# Recognition of a DUF503 protein by a helical minibinder

The target is a bacterial DUF503 domain-containing protein, and the sequence used here may represent one domain of it. The binding site is a face of β-strands bordered by loops and a helix.

Target sequence: MPVVGLLSLELYLPNASSLKEKRMVLRSVKDRLRKFNIAIAETDHHNLWQRARLDVVAISTDTKTVDQALAAAENEIERVYPGLVCNSRVEFLT

The binder is a 64-residue miniprotein with three helices.

Starting sequence: MSELEKAAKKLASIAKKFAKLEGGSKEEIEKLRNEFKKYARKAGKILSNADDEDYEKLWKILNA

Folding the sequences together gives this model.
């Protein structure tokens, strides 16, 4: 049975002073997550300097692998940018 | 091109549309988000019959 998980992250960037600065942070996040088997897209708040929404998708044949991939992605963001994630939610799309 | 590669390329295309989105309406954002979820589900169904090599090809396409 295929398992598709969606991690929705609300990011808060209180020190961003431009869309360019926000995009640099988001690029760094995306680059660091490339080592995990996940897909990532910025899915809201495109015109706001201090907010972003990222949706992260993991796909596997079992729920545990999906959970581990999504947790690893969120943990990496918290490790590199403590406090960037102000809210997170996991949804299974299967 | 395999069905998996087509689905993966569609996911990557939608993610790129999000990355370039400026001033999109709530309706446009919601439509793209629903398409992203739709193709994630499609990729999952295709992978239910895939081997490890196909799984790695999916992620190569998505991270390109």

On the target, Ala39, Ala41, Val57 and Ile59 form a nonpolar patch, with the charged Asp44, Arg53 and Asp55 nearby. All structures and binding effects described here are computed, and none was measured. Each variant is compared with the template, the best design up to that point. Mutated residues always belong to the binder.

## Ala40 to Tyr

Ala40, in helix 2, rests against target Val57. Tyrosine here is predicted to weaken binding greatly, and no reliable model of the complex emerges. The ring probably cannot fit where a methyl group lay against the sheet.

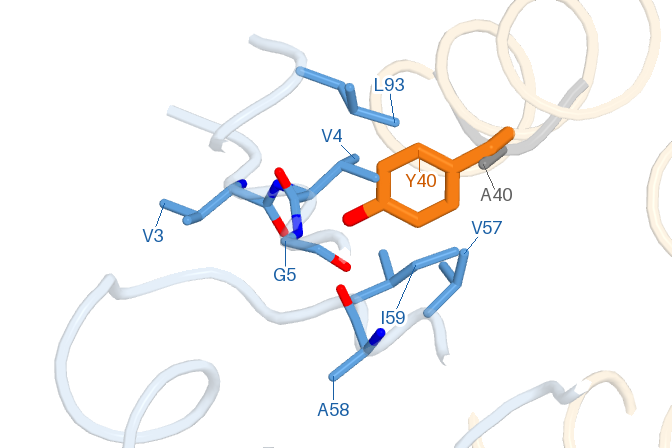
Ala40 to Tyr, laid onto the template's pose near target Val4, Val57, Ile59 and Leu93, with the old side chain gray, the new one orange and target residues blue. Only one of the repeated predictions is pictured each time, with dashes for its possible hydrogen bonds; the text counts only contacts that most of the models share.

## Tyr55 to Leu

Tyr55, in helix 3, touches target Asn37 and hydrogen-bonds to the backbone of target Ile59. The mutation to leucine is predicted to weaken binding. Leucine only grazes Ile59, suggesting that it lacks the ring's reach, and a new salt bridge from binder Arg33 to target Asp55 does not compensate.

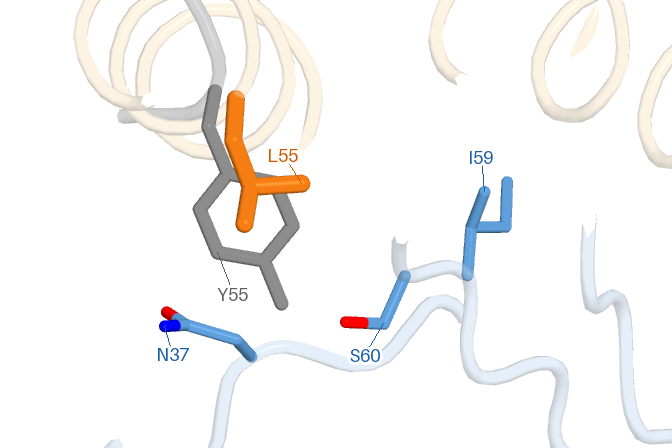
Tyr55 to Leu beside target Asn37, Ile59 and Ser60.

## Trp59 to Asn

Trp59, in helix 3, covers target Asn37, Ile38, Ala39 and Ile59. With asparagine in its place, predicted binding weakens sharply. The binder can no longer be placed with confidence, plausibly because a small amide cannot replace the broad indole surface.

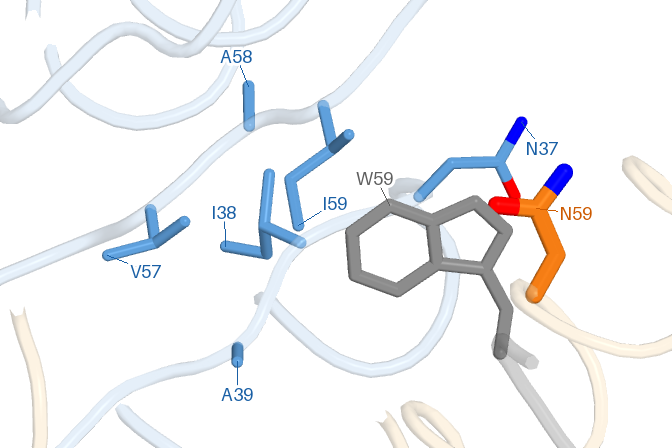
Trp59 to Asn with target Asn37, Ile38, Ala39 and Ile59.

## Lys45 to Val

Lys45, in helix 2, makes only glancing contact with target Pro2. Valine is predicted to weaken binding severely, leaving the arrangement of the complex uncertain. The contacts do not explain this, though a β-branched residue may disturb the helix.

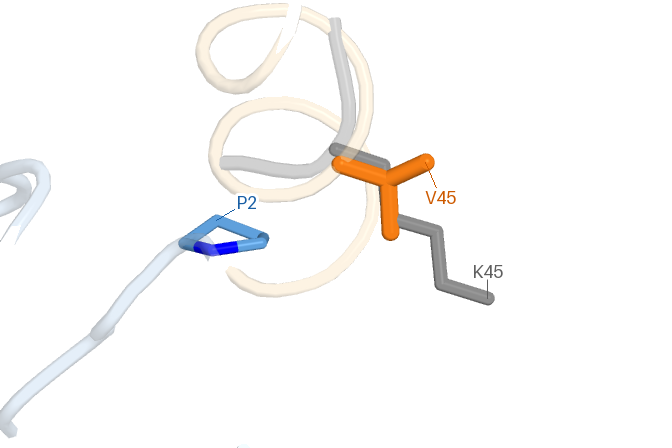
Lys45 to Val near target Pro2.

## Phe18 to Leu

Phe18, in helix 1, lies against target Ala41, Glu42 and Thr43 and makes a backbone hydrogen bond to target His46. Leucine is predicted to strengthen binding, and this variant becomes the template.

Leu18 keeps the hydrogen bond but gives up the ring's packing. Binder Ile29, Arg33 and Phe36 gain contacts with target His46, Thr43 and Ala39, respectively, while binder Lys37 loses its salt bridge to target Glu91 and binder Tyr55 eases off target Asn37. The smaller side chain may let helix 2 settle better on the sheet.

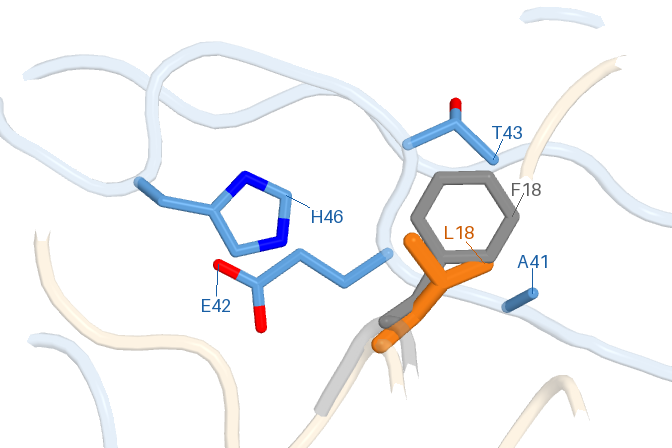
Phe18 to Leu with target Ala41, Glu42, Thr43 and His46.

## Phe36 to Val

Phe36, in helix 2, spans target Ala39, Ile40, Ala41 and Val57. Shortening it to valine is predicted to weaken binding greatly, and no dependable pose is found. The target's small alanines probably leave a space that takes a large side chain to fill.

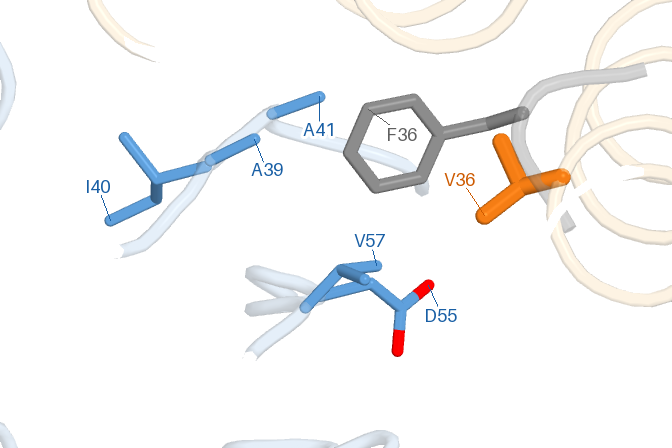
Phe36 to Val with target Ala39, Ile40, Ala41 and Val57.

## Leu18 to Asn

Leu18 engages the target through its backbone hydrogen bond to His46. Much weaker binding is predicted with asparagine. The bond survives, Asn18 meets target Glu42, and binder Phe36 and Asn63 gain contacts, so the interface offers no clear explanation. A nonpolar residue may be needed here to support the binder's own packing.

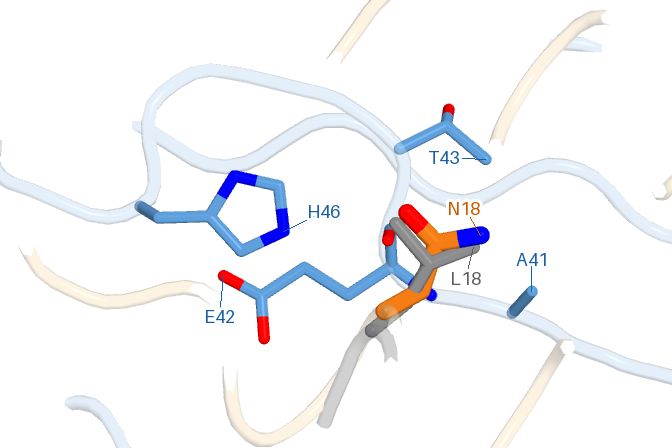
Leu18 to Asn beside target Glu42 and His46.

## Arg41 to Lys

Arg41, in helix 2, leans on target Leu93. Lysine leaves predicted binding about the same, and the template keeps arginine. The Leu93 contact persists, presumably because either side chain supplies a long aliphatic stem.

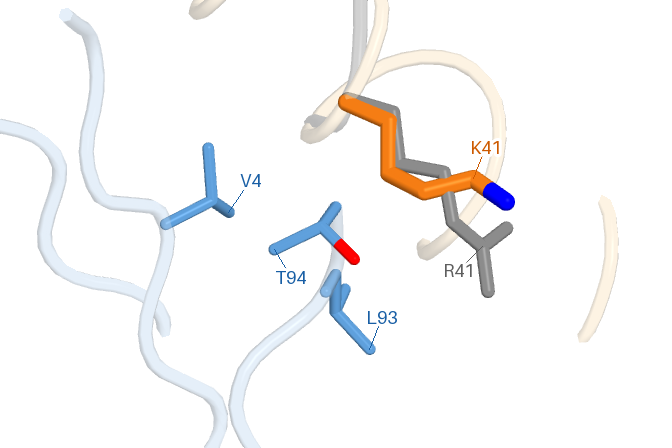
Arg41 to Lys with target Val4, Leu93 and Thr94.

## Ala19 to Asn and Tyr55 to Phe

Ala19, in helix 1, only brushes target Lys30 and Glu42, while Tyr55 now sits loosely by target Asn37, Ile59 and Ser60. Together, asparagine at 19 and phenylalanine at 55 are predicted to strengthen binding, and both enter the template.

Asn19 lies against target Lys30 and hydrogen-bonds to it and to the backbone of target Ile40 and Glu42. Phe55 settles onto target Ile59, Ser60 and Thr61. An amide, being both donor and acceptor, suits exposed strand backbone, and losing the hydroxyl may let the ring seat more closely. This variant cannot separate the two contributions.

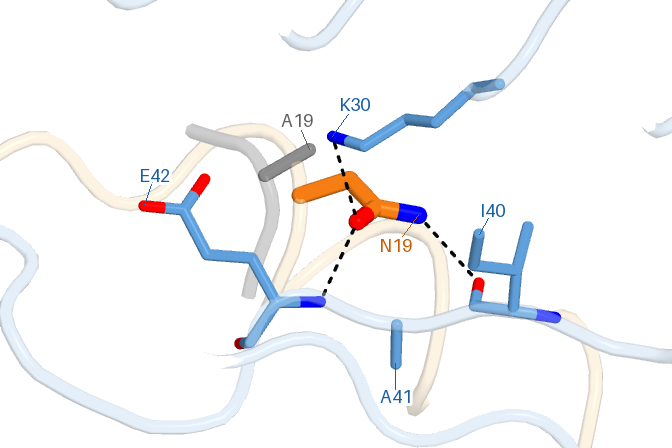
Ala19 to Asn with target Lys30, Ile40 and Glu42.

## Arg33 to Glu

Arg33, in helix 2, touches target Thr43, hydrogen-bonds to its backbone and forms a salt bridge with target Asp44, close to the like charge of target Arg53. Reversing the charge with glutamate is predicted to weaken binding. Glu33 pairs with Arg53, but loses the hydrogen bond and the Asp44 bridge and approaches target Asp55. This mixed patch appears to suit arginine better.

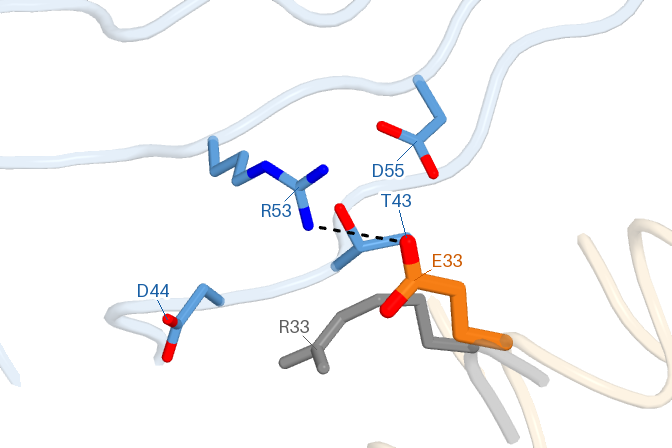
Arg33 to Glu among target Thr43, Asp44, Arg53 and Asp55.

## Arg33 to Asn and Leu47 to Tyr

Asparagine replaces Arg33, the partner of target Thr43 and Asp44, and tyrosine replaces Leu47, a helix 2 residue that skims target Pro2 and Ile59. The pair is predicted to weaken binding greatly.

Asn33 keeps the Thr43 interactions without the salt bridge. Tyr47 covers target Ile59, Ser60 and Thr61, while binder Phe55 loses Ile59 and binder Phe36 loses target Ala39 and Asp55. The missing charge, competition between rings 47 and 55, or both could be responsible.

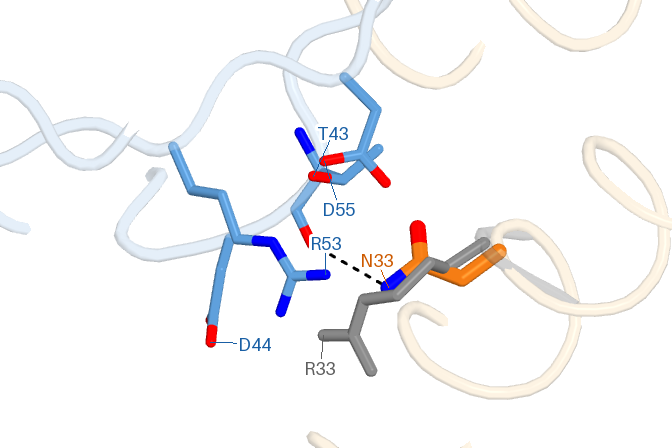
Arg33 to Asn among target Thr43, Asp44, Arg53 and Asp55.

## Ala40 to Met

Ala40 still faces target Val57. Methionine is predicted to weaken binding severely, and the model yields no trustworthy complex. Since a flexible chain fares as poorly as tyrosine did, size is the likely constraint.

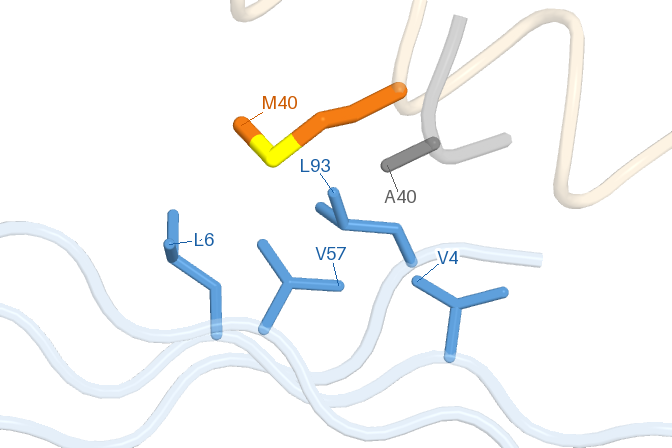
Ala40 to Met near target Val4, Leu6, Val57 and Leu93.

## Asn19 to Ala and Ser48 to Lys

Asn19 hydrogen-bonds to target Lys30, Ile40 and Glu42, and the loop residue Ser48 touches target Pro2. Changing them to alanine and lysine, respectively, is predicted to weaken binding. Lys48 retains the Pro2 contact, whereas Ala19 makes none of the hydrogen bonds. Their loss is the likelier cause, although the mutations are not tested apart.

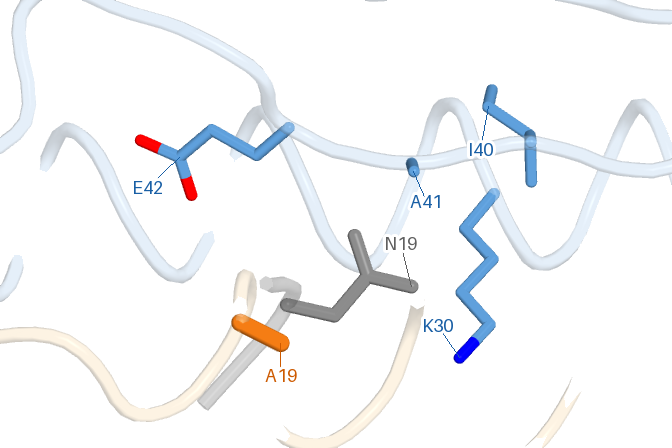
Asn19 to Ala with target Lys30, Ile40 and Glu42.

## Glu22 to Gln

Glu22, in a loop, lightly contacts target Leu19, Arg23, His46 and Asn47. Predicted binding is essentially unchanged by glutamine, so the template stays. Gln22 gains a hydrogen bond to target Arg23, which may be worth little at the rim, where water competes.

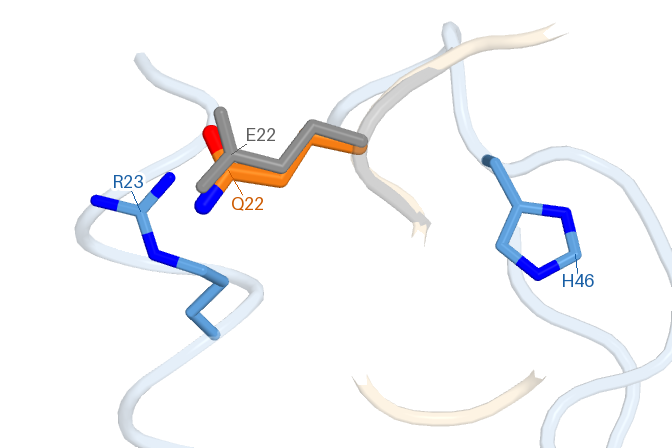
Glu22 to Gln near target Arg23 and His46.

## Trp59 to Asn in the current template

Trp59 now lies over target Asn37, Ile38 and Ile59. Asparagine is again predicted to weaken binding, though less drastically than in the starting design. Asn59 reaches only Asn37, to which binder Asn63 adds a hydrogen bond. The mutations adopted in between may help hold the binder in place without the indole.

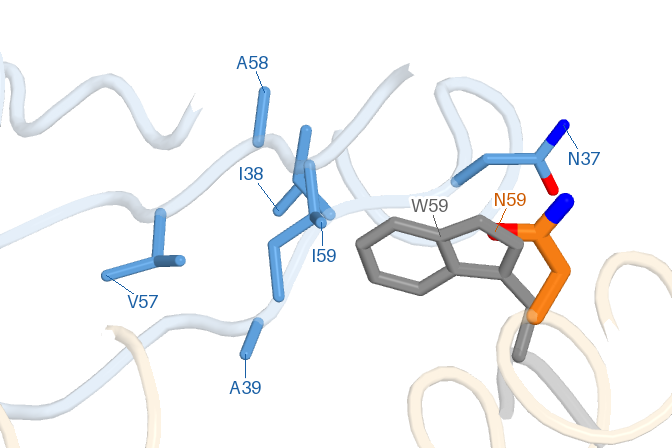
Trp59 to Asn beside target Asn37, Ile38 and Ile59.

## Leu62 to Val

Leu62, in helix 3, rests on target Ala39. Valine is predicted to strengthen binding and is adopted. It touches the same residue, so the contacts do not explain the gain, though a shorter side chain may fit more easily.

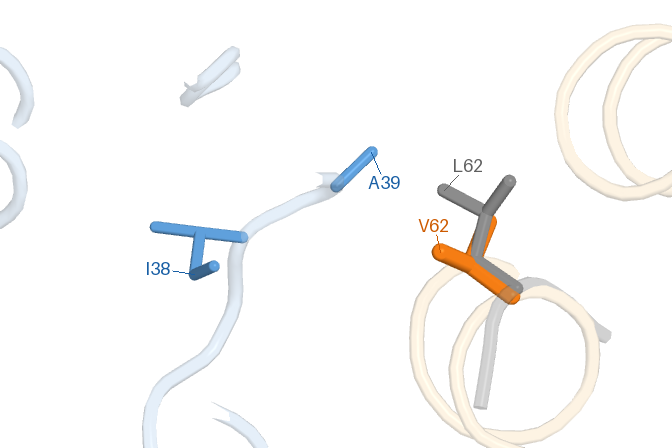
Leu62 to Val with target Ile38 and Ala39.

## The resulting design

The best design carries Phe18 to Leu, Ala19 to Asn, Tyr55 to Phe and Leu62 to Val. Its interface is modelled with confidence, and its predicted binding is far stronger than that of the starting design.

Final sequence: MSELEKAAKKLASIAKKLNKLEGGSKEEIEKLRNEFKKYARKAGKILSNADDEDFEKLWKIVNA

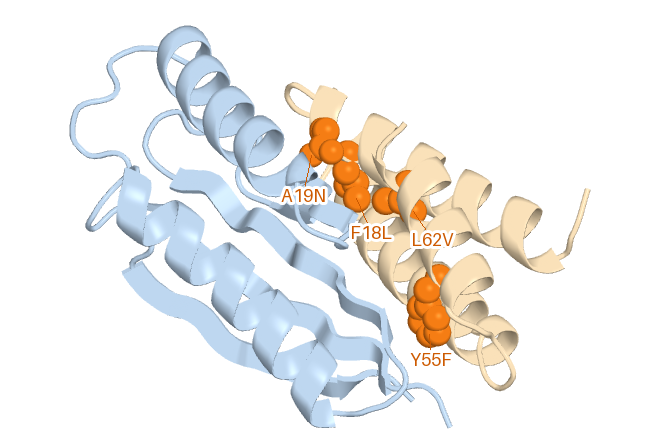
The final complex, with the target pale blue, the binder pale orange and side chains that differ from the start as orange spheres.

## What this target wants from a binder

The predictions favor nonpolar side chains sized to the target's sheet. Binder Phe36 spreads over target Ala39, Ala41 and Val57, next to a small Ala40. In helix 3, the aromatic Phe55 and Trp59 cover target Ile59 and the adjoining loops. Moderate size is preferred at binder positions 18 and 62, with leucine and valine respectively.

Around this core, the models favor binder Arg33 for target Thr43 and Asp44, and binder Asn19 for target Lys30 and the strand backbone, although the evidence for Asn19, as for Phe55, comes from paired mutations. Binder position 41 accepts arginine or lysine, and position 22 glutamate or glutamine.

The predictions argue against bulk at binder position 40, smaller nonaromatic residues at 36, 55 or 59, asparagine at 18, glutamate at 33, valine at 45, and Asn33 combined with Tyr47.